Scientist: The target is a thioredoxin family protein from Entomospira, and the binder is a nanobody.

Target sequence: MRITILGTGSTYCLALQEQIENILTRHQRAARINIENDMDTIATYDVNITPAIVRNGVLVYDKGYPISMEQLERILLG

Starting nanobody: QVQLVESGGGLVQAGGSLRLSCAASGFTLSSAITYWYRQAPGKEREWVAAIEPGDGSTRYADSVKGRFTISRDNAKNTVYLQMNSLKPEDTAVYYCNVKRKISPGNKEIYWGQGTQVTVSA

Backbone model:
């Protein structure tokens, strides 16, 4: 699976990346996880609140940080 | 394509030894963190050992310290788990896991298919 975090590369984006990595490791999922911080590229996803999460090219979360562990697991695994 | 292939599992008597191998293709293990995990029937997967890129610093779960040794052979692009003084509770499928940091904000996670270790009393 491919996970893209949309955001300016702030501390919140790094924390979210670490949370995603830990969840996917616990659930034995292969993934590529990147932070996209280019504002022109972020704009193509039509989001209003960052950080946002794109899973396999589909926007799945756009309510910013923090996110609950339970909701994050549902987004990554559902 | 990145691939991880575990081997070396089998049936062994308690007190015995096995060496597991994790051979990688499509990238260089010395540039990534390699982990061993195991999963016993009906239990959650647990972390066993890790070896860092570069200098090869190692870490172990308390349950295996002093019995298991993780090592890396860069020429063969292979990570090993030497398992000594095996106990029935070590019975599990053992998985190789690799995490790569390509750049700041770009990470990859890969898994092998696993190798079965069965320790008889």
């Amino acid at each position: 699976m491919r996970i893209t975090i949309l955001g300016t590369g702030s501390t919140y984006c790094l924390a979210l990346q670490e949370q995603i990595e830990n969840i996917l490791t616990r659930h034995q999922r292969a993934a590529r996880i990147n932070i996209e911080n280019d504002m022109d590229t972020i704009a193509t996803y039509d989001v209003n609140i960052t950080p946002a999460i794109v899973r396999n090219g589909v926007l799945v979360y756009d309510k910013g940080y923090p996110i609950s562990m339970e909701q994050l697991e549902r987004i990554l695994l559902g | 394509q990145v691939q991880l292939v575990e081997s070396g599992g089998g049936l062994v008597q308690a007190g015995g030894s096995l060496r597991l191998s994790c051979a990688a293709s499509g990238f260089t293990l010395s540039s990534a963190i390699t982990y061993w995990y195991r999963q016993a029937p009906g239990k959650e997967r647990e972390w066993v050992a890790a070896i860092e890129p570069g200098d090869g610093s190692t870490r172990y779960a308390d349950s295996v310290k002093g019995r298991f040794t993780i090592s890396r052979d860069n020429a063969k692009n292979t990570v090993y788990l030497q398992m000594n003084s095996l106990k029935p509770e070590d019975t599990a499928v053992y998985y190789c896991n690799v995490k790569r940091k390509i750049s700041p904000g770009n990470k990859e996670i890969y898994w092998g298919q696993g190798t079965q270790v069965t320790v008889s009393a």

Which site are we considering?

Colleague: A target helix carrying Q17, E21 and T25, a neighbouring strand from A31 to I35, and nearby loops. Every structure and binding outcome here comes from computation, not measurement. Numbering is sequential along each chain, with no antibody scheme.

Scientist: The starting nanobody has no reliable pose, so N97 in its CDR3 loop has no assignable contacts. Does N97Y make it a weaker binder?

Colleague: Yes, it is predicted to be weaker. The variant also lacks a reliable pose, so contacts cannot explain why. We keep the start.

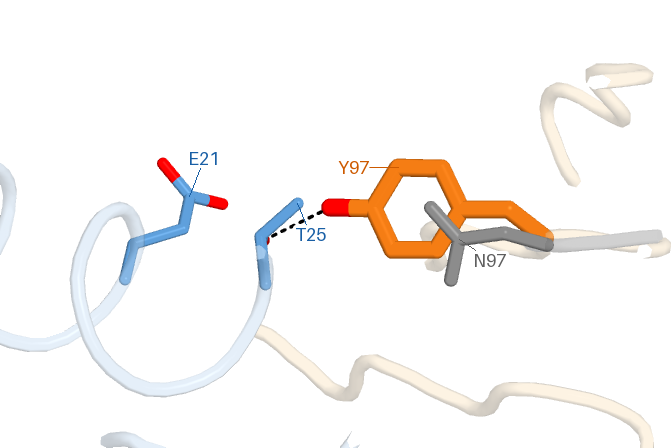
N97Y with target E21 and T25, showing the old side chain in gray, the new in orange and target residues in blue. Here and below, any dashes link polar atoms that lie close in one sampled model; the text counts only contacts that most of the models share.

Scientist: Do I102P and N106D, in the same unplaced loop, disrupt association with the target?

Colleague: No, predicted association improves greatly, and this becomes the running best. A pose emerges with CDR3 hydrogen-bonded along the target strand, backbone to backbone. D106 only grazes target Q17, I33 and N34, and P102 makes no lasting contact. The pair may favor a suitable loop shape, but neither can be credited alone.

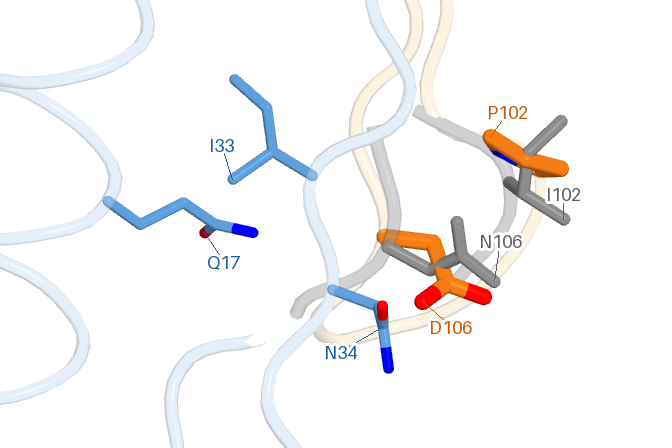
N106D and I102P with target Q17, I33 and N34.

Scientist: Binder G105 bonds through its backbone to target Q17 and I35. Binder I109 rests against target E21 and pairs with A31's backbone. Would ordering G105R with I109K give me a better binder?

Colleague: No, a far worse one is predicted, with no dependable pose. Lysine may suit the helix contact poorly, or arginine may disturb the loop.

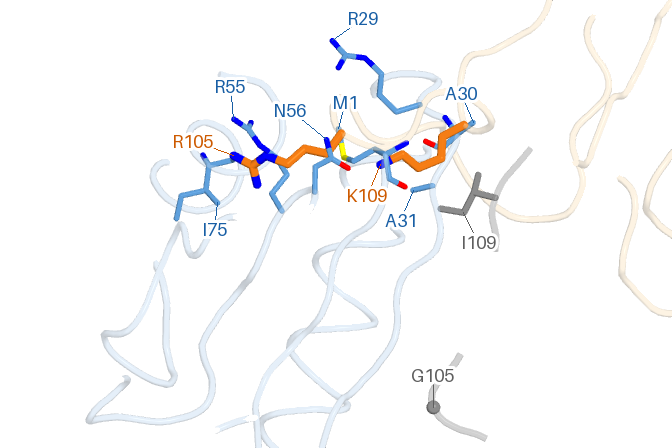
I109K and G105R laid onto the earlier pose, with target R29, A30 and A31 among the residues drawn.

Scientist: At those same positions, how does the variant with G105H and I109T bind compared with the running best?

Colleague: Far more weakly, by prediction, and again without a settled pose. Threonine keeps isoleucine's branching but is smaller and polar, so lost hydrophobic packing is plausible, though histidine could also be responsible.

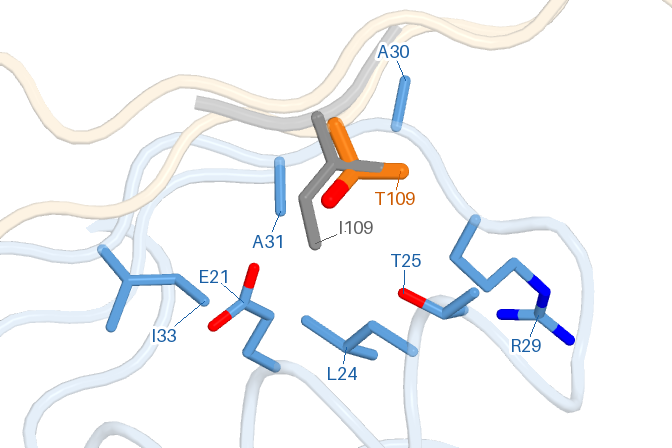
I109T laid onto the earlier pose, with target E21, L24, T25 and A31.

Scientist: Y110 in CDR3 just brushes target A30. Does Y110E weaken binding?

Colleague: No, predicted binding is about unchanged, and we keep Y110. Glutamate still brushes A30. Target R32 trades its salt bridge with binder E108 for one with D106 and a contact with P102, so the changes may offset each other.

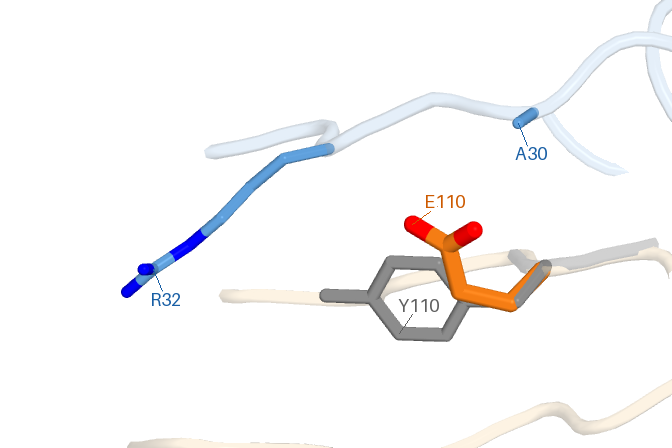
Y110E with target A30 and R32.

Scientist: In the running best, E108 lies against target R32 and makes that bridge, while I109 meets target E21 and A31. Do E108W and I109M disrupt association?

Colleague: Yes, severely in the prediction, leaving no trustworthy pose. Tryptophan cannot form the bridge, and flexible methionine may fit less well than isoleucine. Their effects cannot be separated.

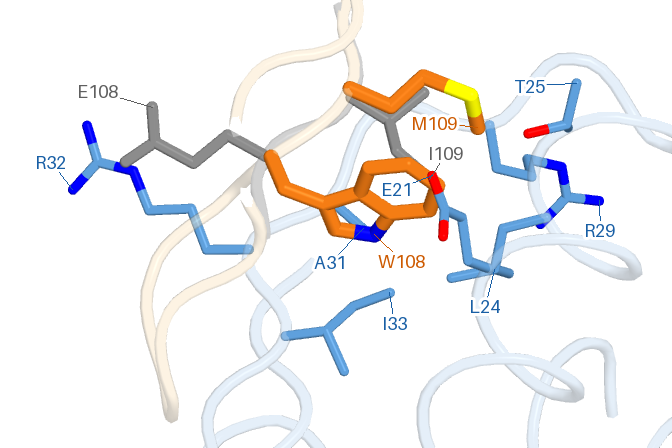
E108W and I109M laid onto the earlier pose, with target E21, L24, A31 and R32.

Scientist: Binder K107 lies against target Q17 and E21, salt-bridges E21 and pairs with I33's backbone. Would ordering K107D, along with I109V at the helix contact, get me a better binder?

Colleague: No, the expected binding is far worse, and the pose becomes uncertain. Aspartate probably repels target E21, while valine offers less surface for packing.

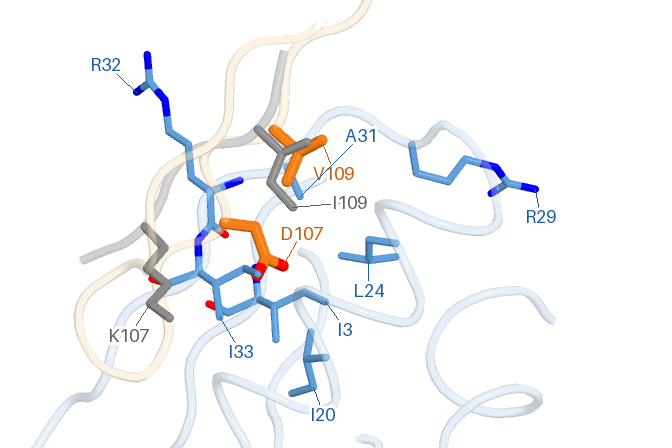
K107D and I109V laid onto the earlier pose, with target I20, L24, R32 and I33.

Scientist: Binder D106 only skims target Q17, I33 and N34. Describe how the D106H variant binds.

Colleague: It is predicted to bind far more weakly than the running best, with no reliable placement. Such light contacts do not explain the loss, although the ring might fit this part of the loop poorly.

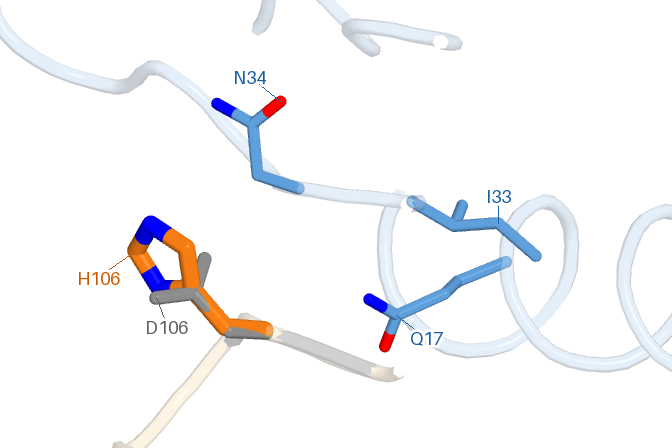
D106H with target Q17, I33 and N34.

Scientist: Take D106E there instead, plus D55S in CDR2, where D55 has no persistent target contact. Is that a weaker binder?

Colleague: No, a stronger one is predicted, and both substitutions carry forward. E106 skims the same three residues and S55 makes no steady contact, so the contacts leave the gain unexplained.

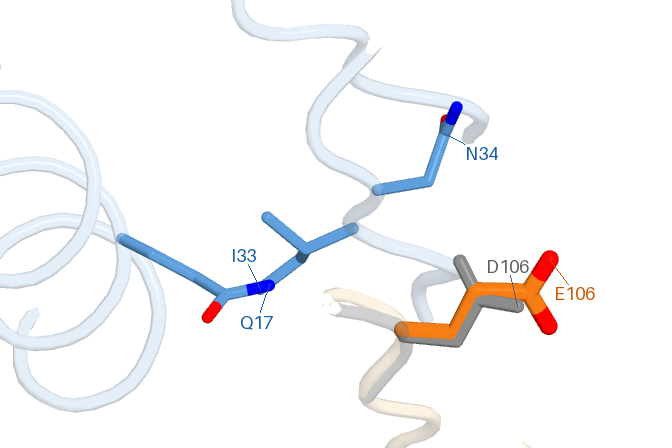
D106E with target Q17, I33 and N34.

Scientist: K101 in CDR3 has no regular partner on the target. Does K101Q disrupt association?

Colleague: No, modelled association is essentially unaffected. Glutamine finds no partner either, which probably explains it. K101 stays.

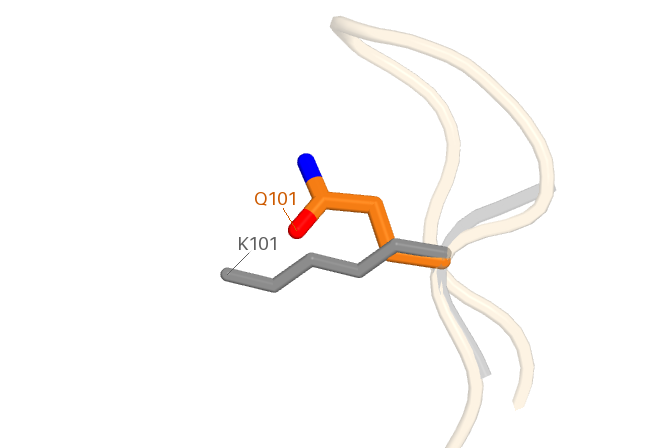
K101Q, with no target residue close enough to draw.

Scientist: Binder E106 lightly touches target Q17, I33 and N34. Would ordering E106V improve on what I have?

Colleague: Yes, it is a better predicted binder and the new running best. Valine packs against target R32 and N34. Its branched side chain favors extended backbones, which may support the strand pairing. Negative charge is apparently unnecessary here.

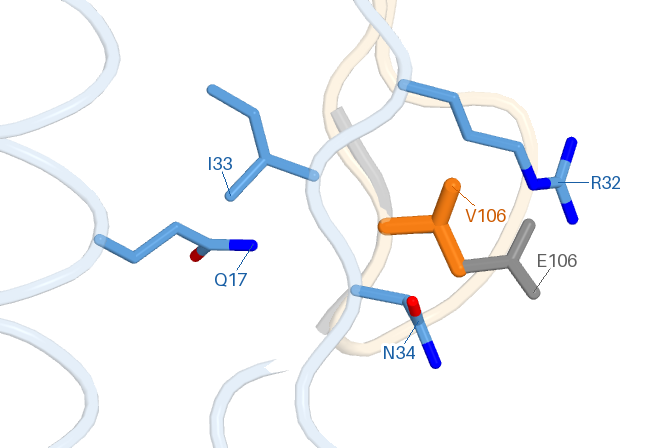
E106V with target Q17, R32, I33 and N34.

Scientist: Binder P102 now grazes target R32, and K107 still engages target Q17, E21 and I33. How does the variant with P102N and K107R compare?

Colleague: Its computed binding is weaker. N102 still grazes R32, and R107 keeps lysine's contacts while adding target E18. However, framework R45, Y95 and W111 lose interactions with target Q28 and R29, which may outweigh that addition.

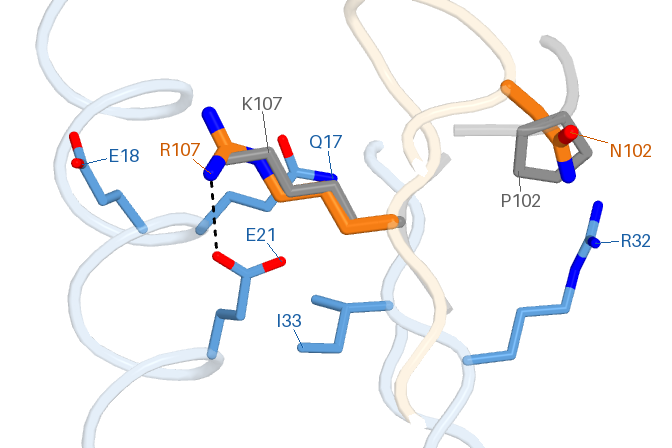
K107R and P102N with target Q17, E18, E21, R32 and I33.

Scientist: P102I changes that same grazing residue, and G105F replaces the glycine bonded to target Q17 and I35. Do they weaken binding?

Colleague: No, predicted binding is about the same, so neither is kept. I102 grazes R32. F105 retains the backbone bonds and lies against target G9, L14, I35 and N37, while binder K107 loses its packing against E21. Position 105 seems to have room for bulk, but added contact need not bring a gain.

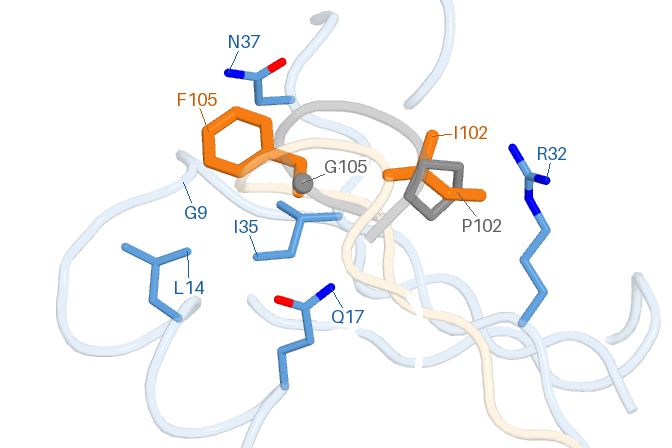
G105F and P102I with target G9, L14, Q17, R32, I35 and N37.

Scientist: What about G105M with K107R, at the positions paired with target I35 and I33? Do they disrupt association?

Colleague: No, they are predicted to promote it, giving a new running best. M105 keeps the backbone bonds and rests on I35. R107 keeps the E21 bridge, reaches target E18 and hydrogen-bonds to Q17. Binder I109 gains target L24, although R45 loses hydrogen bonds to target T25, R26 and Q28. The loop may fit more snugly, but since K107R also appears in a losing pair, arginine cannot simply take the credit.

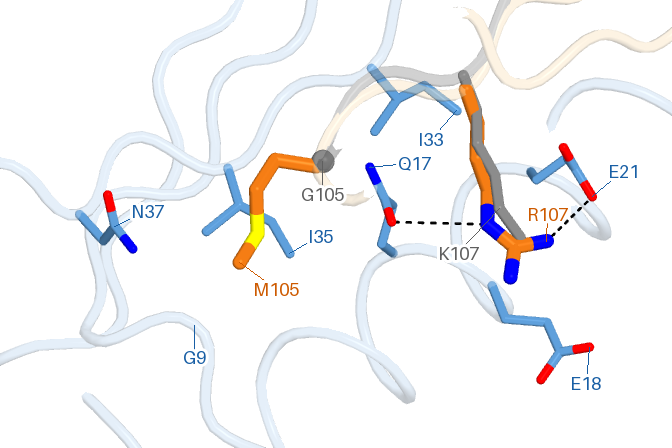
K107R and G105M with target Q17, E18, E21, I33 and I35.

Scientist: Given those arginine contacts with target Q17, E18 and E21, would ordering R107L give me a better binder?

Colleague: No, a roughly equivalent one is expected, so R107 stays. Leucine loses the salt bridge but still meets Q17 and E21 and pairs with I33. Binder R45 regains its hydrogen bonds, while I109 loses L24. Packing and backbone pairing may matter more here than positive charge.

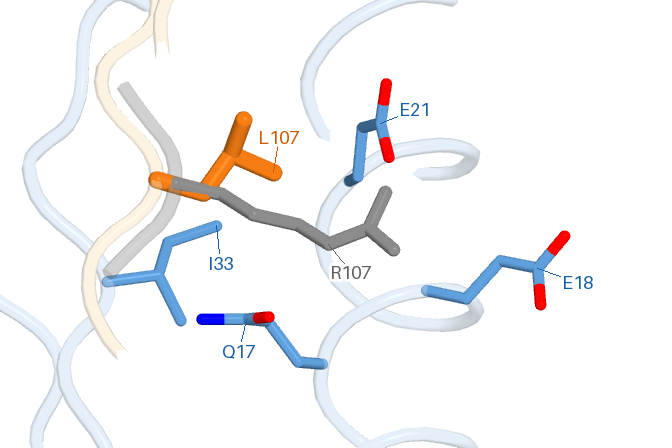
R107L with target Q17, E18, E21 and I33.

Scientist: Binder P104 brushes target L14 and Q17, and I109 sits against target E21 and L24. Describe binding with P104W and I109L.

Colleague: It is predicted to be weaker than the running best. W104 contacts target G9, L14 and I35 and bonds through its backbone to Q17, while L109 keeps isoleucine's partners. Binder R45 regains its bond to T25, R107 exchanges packing for a salt bridge at E18, and V106 loses N34. A shifted loop is a possible cause, but these mixed changes do not settle it.

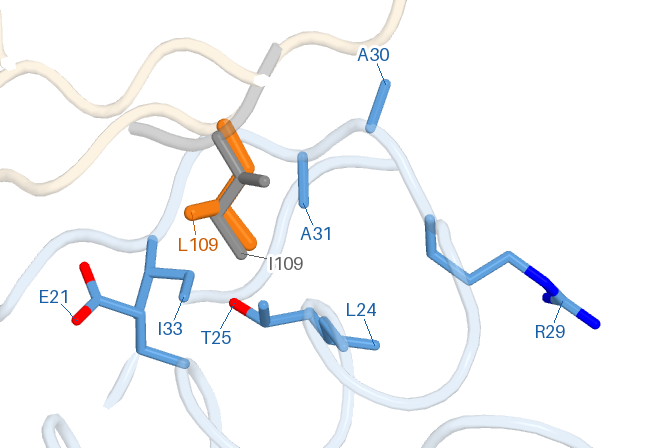
I109L with target E21, L24, T25 and A31.

Scientist: Binder P102 has had at most light contact in the running best, whereas I109 meets target E21, L24 and A31. Do P102S and I109N make a weaker binder?

Colleague: Yes, far weaker by prediction, with no dependable pose. Polar asparagine probably suits the surface around L24 poorly, though removing proline may also loosen the loop.

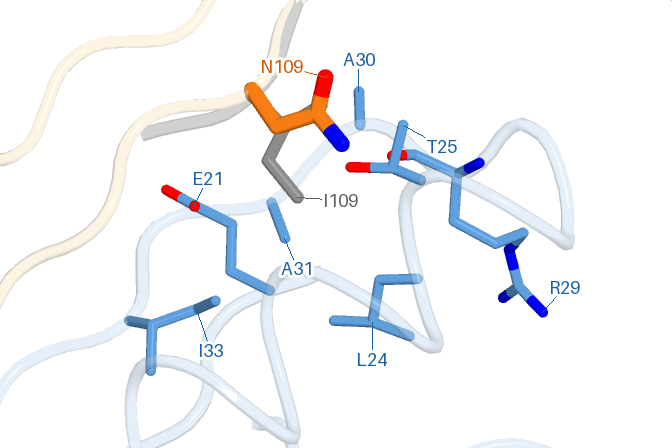
I109N laid onto the earlier pose, with target E21, L24, T25 and A31.

Scientist: Which design is best overall?

Colleague: The one carrying D55S, I102P, G105M, N106V and K107R relative to the start. Its predicted binding is far better, with a confidently modelled interface.

Final nanobody: QVQLVESGGGLVQAGGSLRLSCAASGFTLSSAITYWYRQAPGKEREWVAAIEPGSGSTRYADSVKGRFTISRDNAKNTVYLQMNSLKPEDTAVYYCNVKRKPSPMVREIYWGQGTQVTVSA

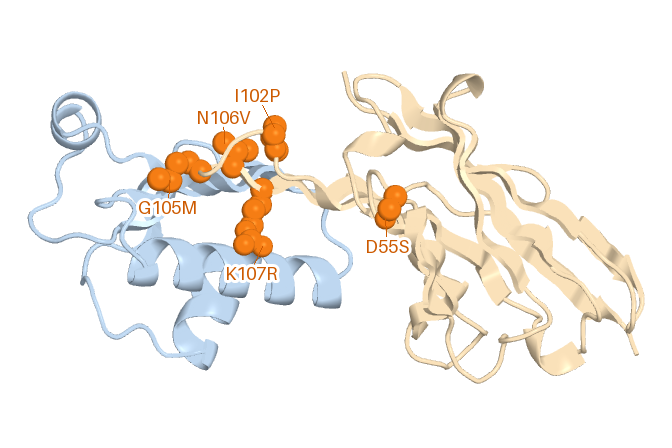
The final complex, with the target pale blue, the binder pale orange and side chains differing from the start as orange spheres.

Scientist: So what does this target want from a binder?

Colleague: The predictions favor a CDR3 that runs alongside the target strand, with binder positions 105, 107 and 109 bonded backbone to backbone with I35, I33 and A31. Around it, binder K99 meets target T25, and framework R45 and W111 meet the loop at Q28 and R29.

Position 105 accepts glycine or a hydrophobic residue such as methionine. Valine does best among those tried at 106, against target R32 and N34. Position 107 suits lysine, arginine or leucine lying across Q17 and E21, glutamate at 108 complements R32, and isoleucine at 109 fits against E21 and L24.

The predictions argue against histidine at 106. They also caution against aspartate at 107, tryptophan at 108 and replacing I109, though those substitutions always come paired with another, so their individual costs are uncertain.